# Side-chain substitutions in a nanobody against a RelE/ParE family toxin

The site on this target, a type II toxin-antitoxin system RelE/ParE family toxin from Aequorivita, poses a problem of mixed chemistry. Its largely helical surface places methionine, leucine and phenylalanine among polar and charged residues, so a binder must cover nonpolar groups without stranding polar ones away from water or a partner.

Target sequence: MDFNLEFSREADIEFNTIDCFFCAIGVGARFHKDFHLQMMRIQSNPFQFQVRYGDIRIVHLKDFKYSIHYNVVNETITVLRILNQHQSY

Starting nanobody (VHH) sequence: QVQLQESGGGLVQAGGSLRLSCTASGRTFKIYTMGWFRQAPGKEREFVATVAEDRYLTDYADSVKGRFTISRDNAKNTVYLQMNSLKPEDTAVYYCAALTATGPTLANLKLYWGQGTQVTVSS

Predicted structure:
Amino acid sequence: MDFNLEFSREADIEFNTIDCFFCAIGVGARFHKDFHLQMMRIQSNPFQFQVRYGDIRIVHLKDFKYSIHYNVVNETITVLRILNQHQSY
Amino acid sequence: QVQLQESGGGLVQAGGSLRLSCTASGRTFKIYTMGWFRQAPGKEREFVATVAEDRYLTDYADSVKGRFTISRDNAKNTVYLQMNSLKPEDTAVYYCAALTATGPTLANLKLYWGQGTQVTVSS
């Protein structure tokens, strides 16, 4: 349980943009809950999700069509992107 | 920084009930989501339930829906898990988790875990 958690600049911007949109349409709290759950799952066992491209692993949100793209290097989890599931990566 | 203290575990017969509690203490900016995970011997830790800071938005693993209820008391920084209709497959160490922030950015987001409490459900 001692993995450090970091966010790329791109992921931070993407999160804030998505959060702003969902808050504006009244579902911000649901988005936070889903995002938080997936972050908890990642940190509990970051290797449970298979590598999809390069060294990157992908977790899909449960109720929103967004995915968390992350890697694990030297006990640090880095969230690299938060992308709509219809986007190419 | 933040410490989580679980209580309420024990031995119970199948069909029985237990109520777990977990209290967060220490200095924190905000506690967003609290929840429970569990780990049975030889298995990976798995999600059980979460509750958002509004106390209403909850989520449950499919295996516990309808049997377990999560709740929280924000004044006490405490999360509860009411476990009813317990089955032997619910036997595990149950871990409290809290997602917190000490500042306004994602970089200050931190996940804390308790030490776990044993739940044993006998046939």

Numbering is sequential along each chain and follows no antibody scheme. At the start, all three of the binder's complementarity-determining loops (CDR1 to CDR3) meet the target, as does part of its framework. Each step alters the working design, meaning the best design so far. However plausible, the structures and binding effects are computed predictions, not measurements.

## 1. D59G

The predicted effect of D59G in CDR2 is negative. Binder Asp59 forms salt bridges with target Lys33 and Lys62, whereas glycine only grazes Lys33. A new backbone hydrogen bond between binder Thr58 and that lysine apparently cannot make up for the lost charge pairing. Asp59 stays.

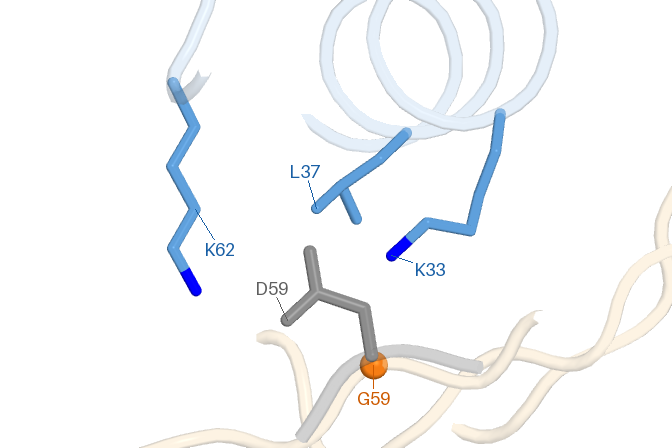
D59G near target Lys33, Leu37 and Lys62, with the old side chain in gray, the new residue in orange and target residues in blue. These views use one predicted model apiece and draw its polar contacts as dashes; a bond that most other predictions lack is treated as absent in the text.

## 2. Y32I/L57Y

Y32I/L57Y, spanning CDR1 and CDR2, is predicted to be neutral. Ile32 rests against target His36 as the tyrosine does. Tyr57 keeps the leucine's contacts with target Arg30 and Lys33, exchanges Ala29 for Asp34 and hydrogen-bonds to Asp63. The salt bridge to Lys33 meanwhile passes from binder Asp59 to binder Asp54. Gains and losses may cancel, and neither substitution is kept.

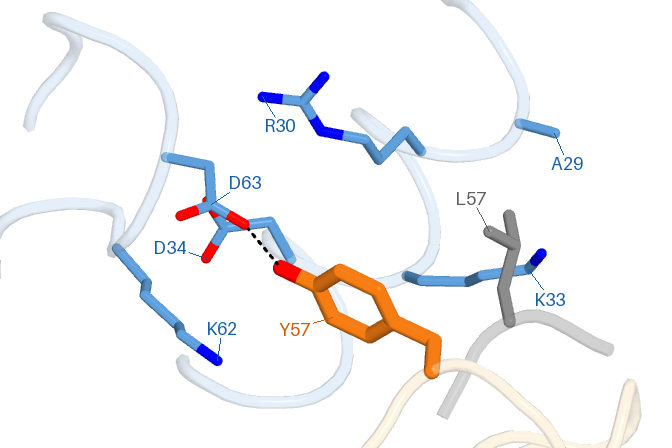
L57Y with target Ala29, Arg30, Lys33, Asp34, Lys62 and Asp63.

## 3. L106G

L106G in CDR3 is predicted to be harmless. Binder Leu106 lies against target Phe7, Phe15 and Phe35, while glycine retains only a faint contact with Phe15. Binder Leu99 gains target Met40, but the contacts do not readily explain why so much packing is dispensable. The working design retains Leu106.

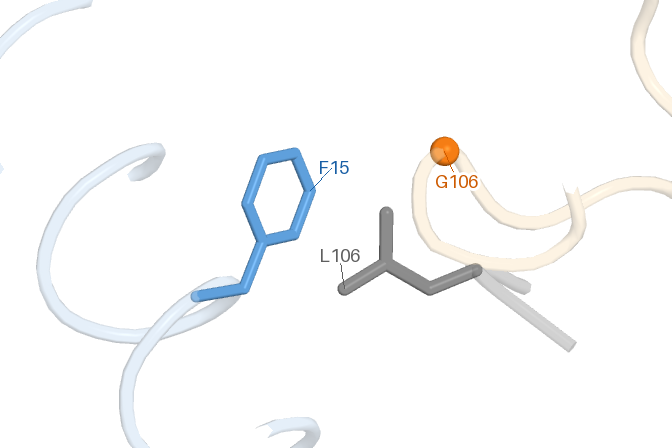
L106G beside target Phe15, with the old binder laid onto the new pose.

## 4. L109M

With L109M in CDR3, the nanobody is predicted to bind better. Leu109 has no steady contact with the target, but Met109 reaches target Phe7, on a strand, and Phe35, on a helix. Methionine is longer and unbranched, and its polarizable sulfur suits aromatic rings, which probably lets it engage a patch that leucine misses from this position. Met109 enters the working design.

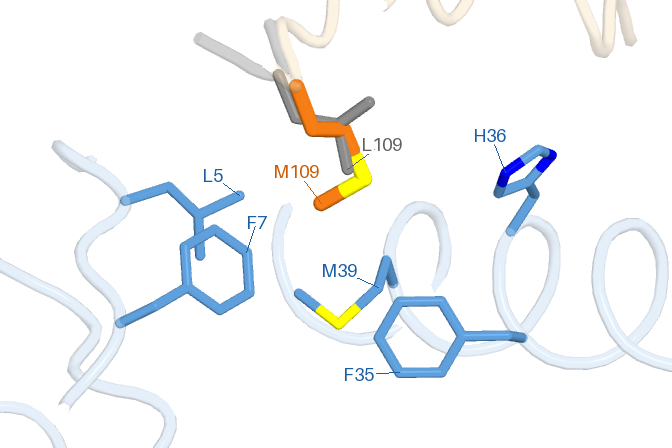
L109M among target Leu5, Phe7, Phe35, His36 and Met39.

## 5. T33Q

The CDR1 substitution T33Q is predicted to be beneficial. Binder Thr33 hydrogen-bonds to target His36 and packs against His36 and Met40. Glutamine preserves these interactions, and also lies along target Lys33 and hydrogen-bonds to its backbone. Elsewhere, binder Thr50 gains target Leu37 and binder Met109 gains target Leu5. The longer reach of the amide, which can both donate and accept hydrogen bonds, seems to link neighboring turns of the helix. Gln33 is carried forward.

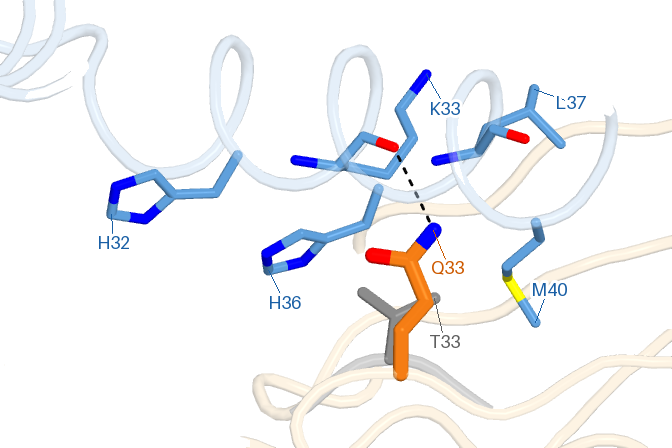
T33Q with target His32, Lys33, His36, Leu37 and Met40.

## 6. L99F/L106A

For the CDR3 pair L99F/L106A, the predicted effect is strongly negative. Phe99 extends the leucine's contact with target His36 to Met39 and Met40. Ala106 keeps target Phe7, Phe15 and a backbone hydrogen bond to Asp12, and packs against Asp12 in place of Phe35.

Despite further gains along CDR3, binder Gln33 loses its bond to the target backbone and binder Asp59 leaves target Leu37. The rigid ring may displace its neighbors, an inference consistent with the earlier tolerance of Gly106, although neither substitution is isolated here. Both are discarded.

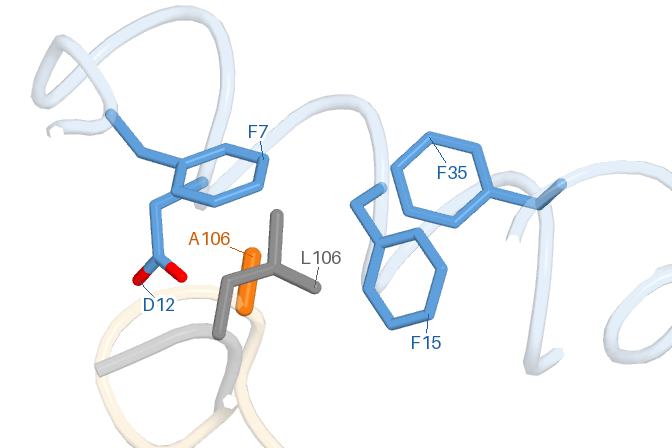
L106A facing target Phe7, Asp12, Phe15 and Phe35.

## 7. L99M

L99M leaves predicted binding about the same. Methionine, like leucine, sits against target His36, suggesting that a flexible nonpolar chain of similar volume serves equally well. Binder Trp113 gains a hydrogen bond to target Gln43, while binder Met109 loses target Leu5. Leu99 remains.

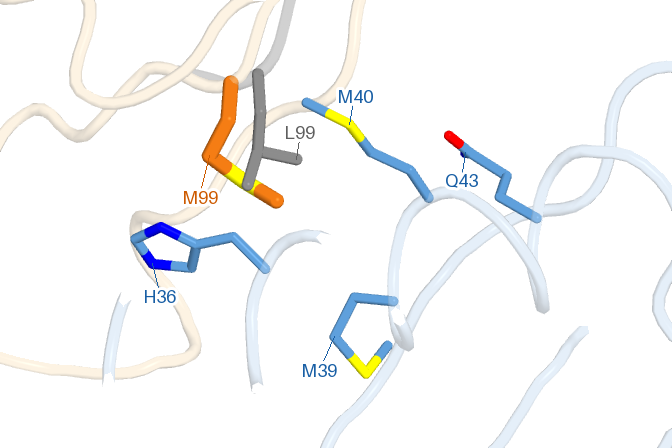
L99M near target His36, Met39, Met40 and Gln43.

## 8. Q33M/L57S

The Q33M/L57S variant is predicted to bind worse. Met33 contacts target His36, Leu37 and Met40 but lacks the glutamine's hydrogen bonds. Ser57 hydrogen-bonds to target Lys33 while giving up Ala29 and Arg30. Binder Asp54 replaces Asp59 in the salt bridge to Lys33, and binder Met109 loses target Phe7. Lost polar bonds or lost packing could be responsible, and the pair is dropped.

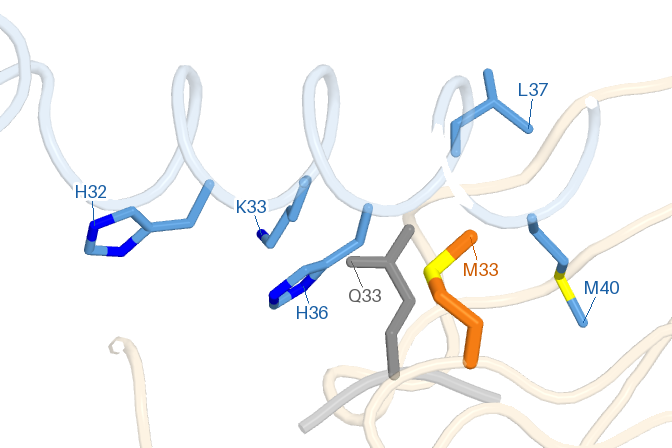
Q33M with target His32, Lys33, His36, Leu37 and Met40.

## 9. T105S/L111I

T105S/L111I in CDR3 is predicted to be helpful. Binder position 105 stays peripheral, with threonine brushing target Asp12 and Asn16 and serine only Asp12. Ile111 keeps the leucine's contacts with target Met40 and Gln43 and adds Met39. Binder Trp113 gains a hydrogen bond to Gln43 as binder Met109 loses target Leu5. Isoleucine's branching may fit the methionine-rich surface more closely, but the benefit can be assigned only to the pair. Both join the working design.

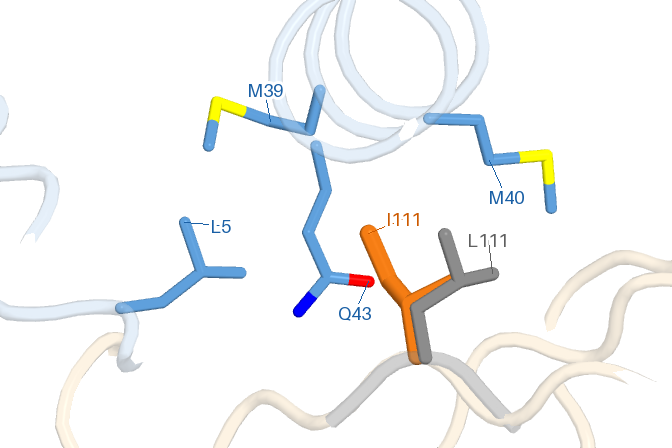
L111I beside target Leu5, Met39, Met40 and Gln43.

## 10. L99H

L99H is predicted to be strongly deleterious. His99 keeps the leucine's packing against target His36, adds a hydrogen bond to it and reaches Met39. However, binder Gln33 loses its own hydrogen bond to His36, and binder Thr50 loses target Leu37. A polar ring here may compete with Gln33 and be costly to remove from water, so a new hydrogen bond need not be a net gain. Leu99 is retained.

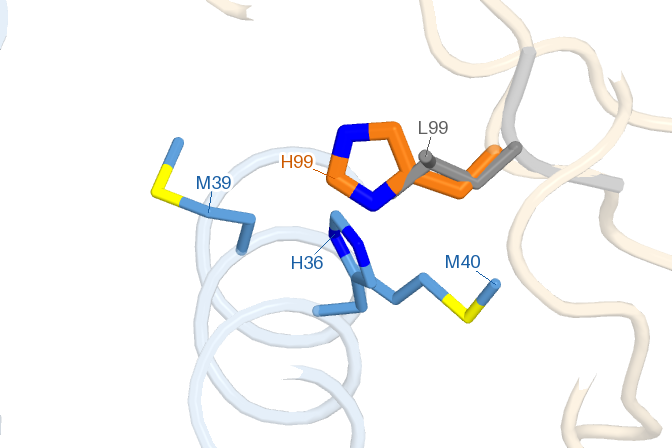
L99H with target His36, Met39 and Met40.

## 11. L99K/L106V

With L99K/L106V, the design is predicted to bind far worse. The original leucines meet target His36 and the phenylalanine patch, respectively, but the variant cannot be placed reliably on the target, so its contacts are unknown. Burying a charge at binder position 99 is a plausible cause, although Val106 may contribute. Neither substitution is adopted.

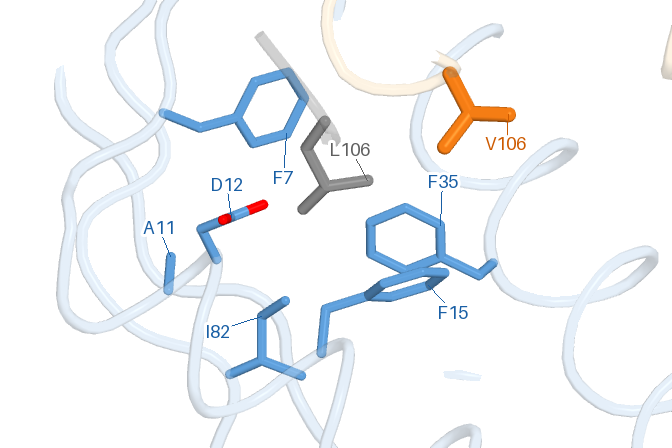
L106V near target Phe7, Asp12, Phe15 and Phe35, with the variant laid onto the earlier design's pose.

## 12. D59E

The predicted effect of D59E is neutral. Glutamate reproduces the aspartate's salt bridges to target Lys33 and Lys62, its packing against Leu37 and Lys62, and its proximity to the like charge of Asp63. Binder Tyr32 loses contact with target His36. Taken with D59G, this suggests that charge matters more than exact length at this position. Asp59 stays.

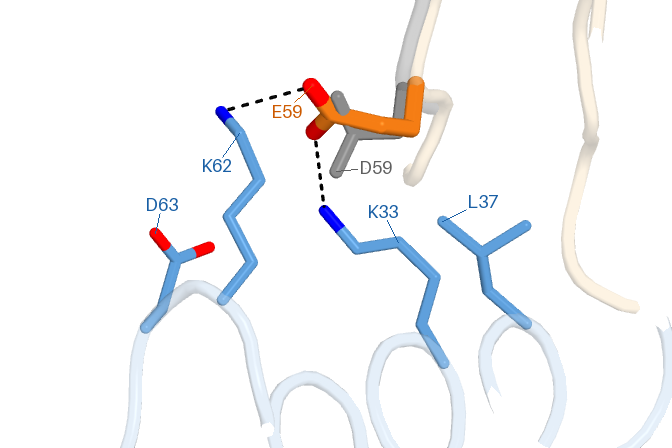
D59E among target Lys33, Leu37, Lys62 and Asp63.

## 13. Y32F

Y32F is predicted to be harmless. Binder Tyr32 rests on target His36, whereas phenylalanine only skims it. Since isoleucine is also tolerated as part of step 2, neither the hydroxyl nor this particular packing appears important. The working design is unchanged.

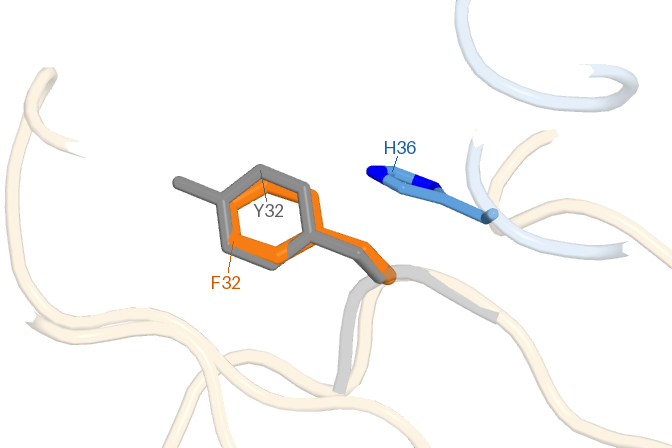
Y32F beside target His36.

## 14. A97F/I111E

A97F/I111E, at the two ends of CDR3, is predicted to be very harmful. Beforehand, binder Ala97 just reaches target Met40, and binder Ile111 covers Met39, Met40 and Gln43. No dependable binding geometry emerges for the variant. A large ring may crowd the interface, a carboxylate may be poorly accommodated against the methionines, or both. The pair is set aside.

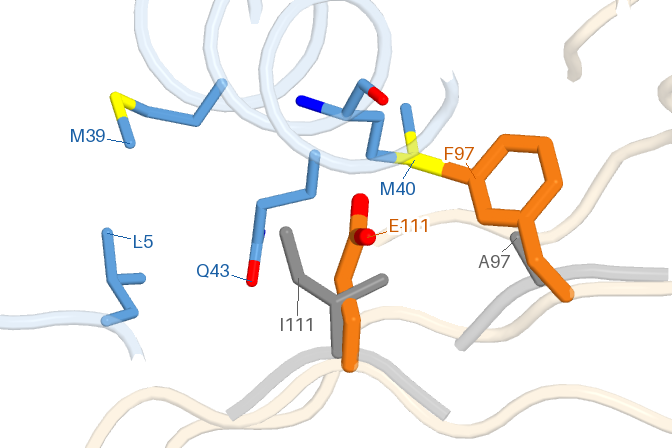
A97F/I111E with target Leu5, Met39, Met40 and Gln43.

## 15. L57S

On its own, L57S has a negative predicted effect. Binder Leu57 packs against target Ala29 and Arg30, while serine makes only marginal contact with Lys33. That lysine also loses its salt bridge with binder Asp59 and its backbone hydrogen bond with binder Gln33. Because tyrosine is tolerated in step 2, side-chain bulk here probably helps to seat the binder on the helix. Leu57 is kept.

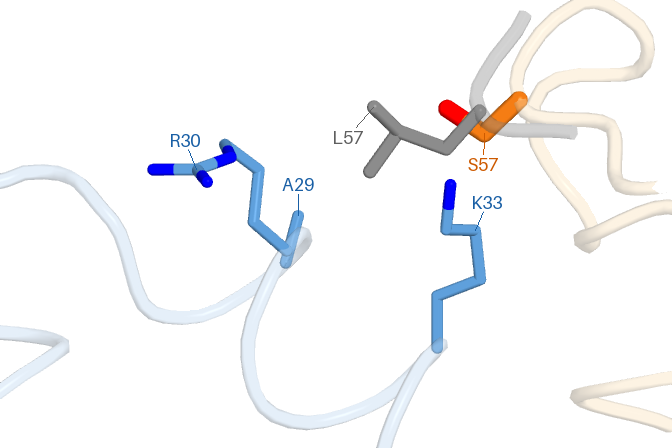
L57S near target Ala29, Arg30 and Lys33.

## 16. Q33R/L99W

The nanobody carrying Q33R/L99W is predicted to bind much worse. Binder Gln33 and Leu99 both contact target His36, but the modelled complex is too uncertain to assign contacts to their replacements. Larger side chains may overfill this shared space, and arginine would bring positive charge near target Lys33. These possibilities cannot be separated, and neither substitution is retained.

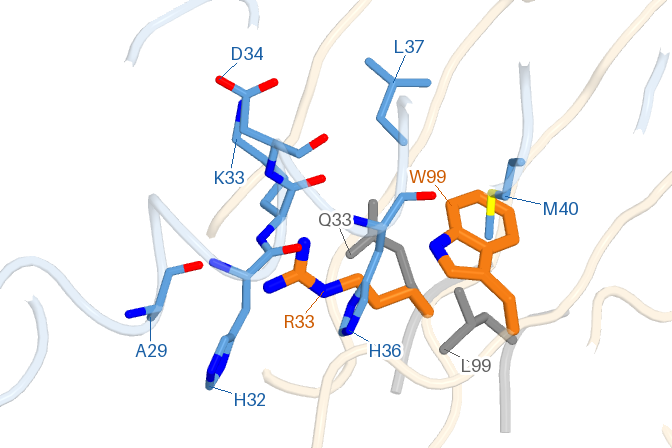
Q33R/L99W near target His32, Lys33, His36, Leu37 and Met40, with the variant laid onto the earlier design's pose.

## 17. P104S

P104S in CDR3 is predicted to be neutral. Proline grazes target Asn16, and serine lightly touches Asp12 and Asn16, so the position appears too peripheral to matter much. Binder Tyr32 again loses target His36 without evident cost. Pro104 remains.

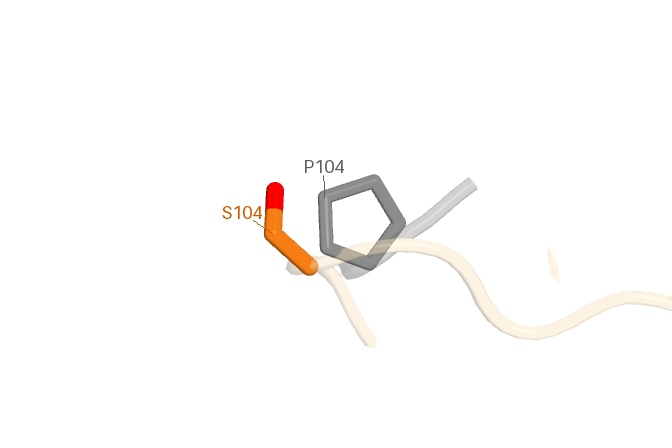
P104S, with no target residue close enough to be drawn.

## 18. Q33A

Q33A is predicted to be deleterious. Alanine scarcely reaches target His36 and Met40, and it cannot form the glutamine's hydrogen bonds to His36 and the Lys33 backbone. Added packing of binder Leu106 against target Asp12 does not appear to compensate. This single substitution supports the inference that the reach and polarity of Gln33 are useful, and glutamine stays.

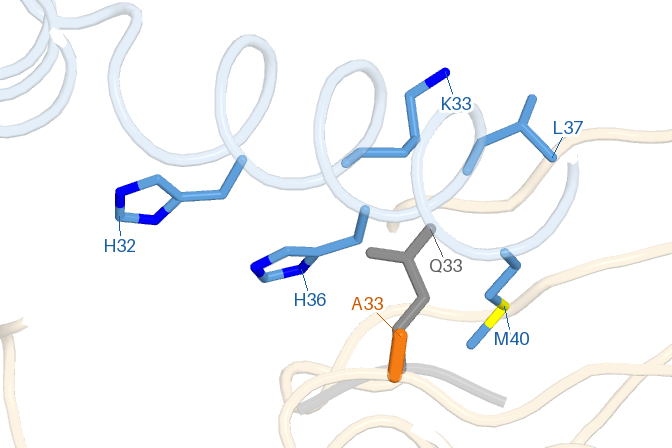
Q33A with target His32, Lys33, His36, Leu37 and Met40.

## 19. I111P

I111P has a large negative predicted effect. Proline contacts target Leu5 and Gln43 but abandons the isoleucine's packing against Met39 and Met40. Along the loop, binder Met109 loses target Phe7 and Phe35, and binder Leu106 loses its backbone hydrogen bond to target Asp12. Proline restricts the backbone and lacks an amide hydrogen, so it probably reshapes CDR3. Ile111 is retained.

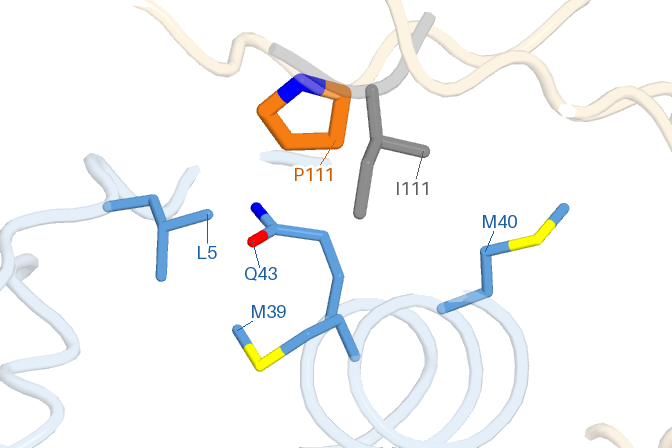
I111P beside target Leu5, Met39, Met40 and Gln43.

## The resulting design

The best design overall is the one reached in step 9. It carries T33Q/T105S/L109M/L111I and is predicted to bind far better than the starting nanobody, with a confidently modelled interface.

Final sequence: QVQLQESGGGLVQAGGSLRLSCTASGRTFKIYQMGWFRQAPGKEREFVATVAEDRYLTDYADSVKGRFTISRDNAKNTVYLQMNSLKPEDTAVYYCAALTATGPSLANMKIYWGQGTQVTVSS

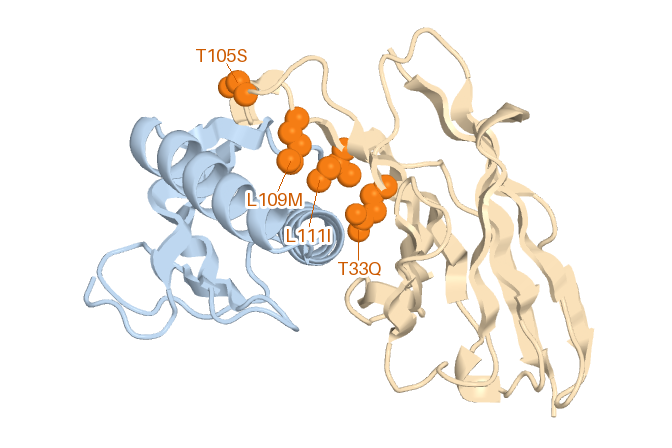
The whole final complex, with the target in pale blue, the binder in pale orange and the side chains that differ from the start as orange spheres.

## What the target wants from a binder

The predictions favor a binder that follows the target helix from Ala29 to Ser44 and matches its changing chemistry. Toward the charged end, they favor glutamine at binder position 33, bonded to target His36 and the Lys33 backbone, a bulky residue such as leucine at 57, and either acidic residue at 59 to pair with target Lys33 and Lys62.

Across the nonpolar surface, they favor leucine or methionine at binder position 99 against target His36, and methionine at 109 against target Phe7, Phe35 and Met39. Position 111 suits a branched aliphatic side chain over the target methionines, with isoleucine's predicted advantage seen only alongside Ser105. Binder framework residues Phe37, Glu44, Phe47 and Trp113 also contact the target, but their importance is untested. Positions 32 and 104 tolerate the replacements tried, and 106 accepts glycine in the starting design despite its extensive packing.

The predictions disfavor removing the charge at 59, shortening 33 to alanine or 57 to serine, and placing histidine at 99 or proline at 111. Other rings or lysine at 99, arginine or methionine at 33, phenylalanine at 97 and glutamate at 111 are also suspect, though each appears only in a paired substitution. Added contacts look most useful when they leave the hydrogen bonds of binder Gln33 intact.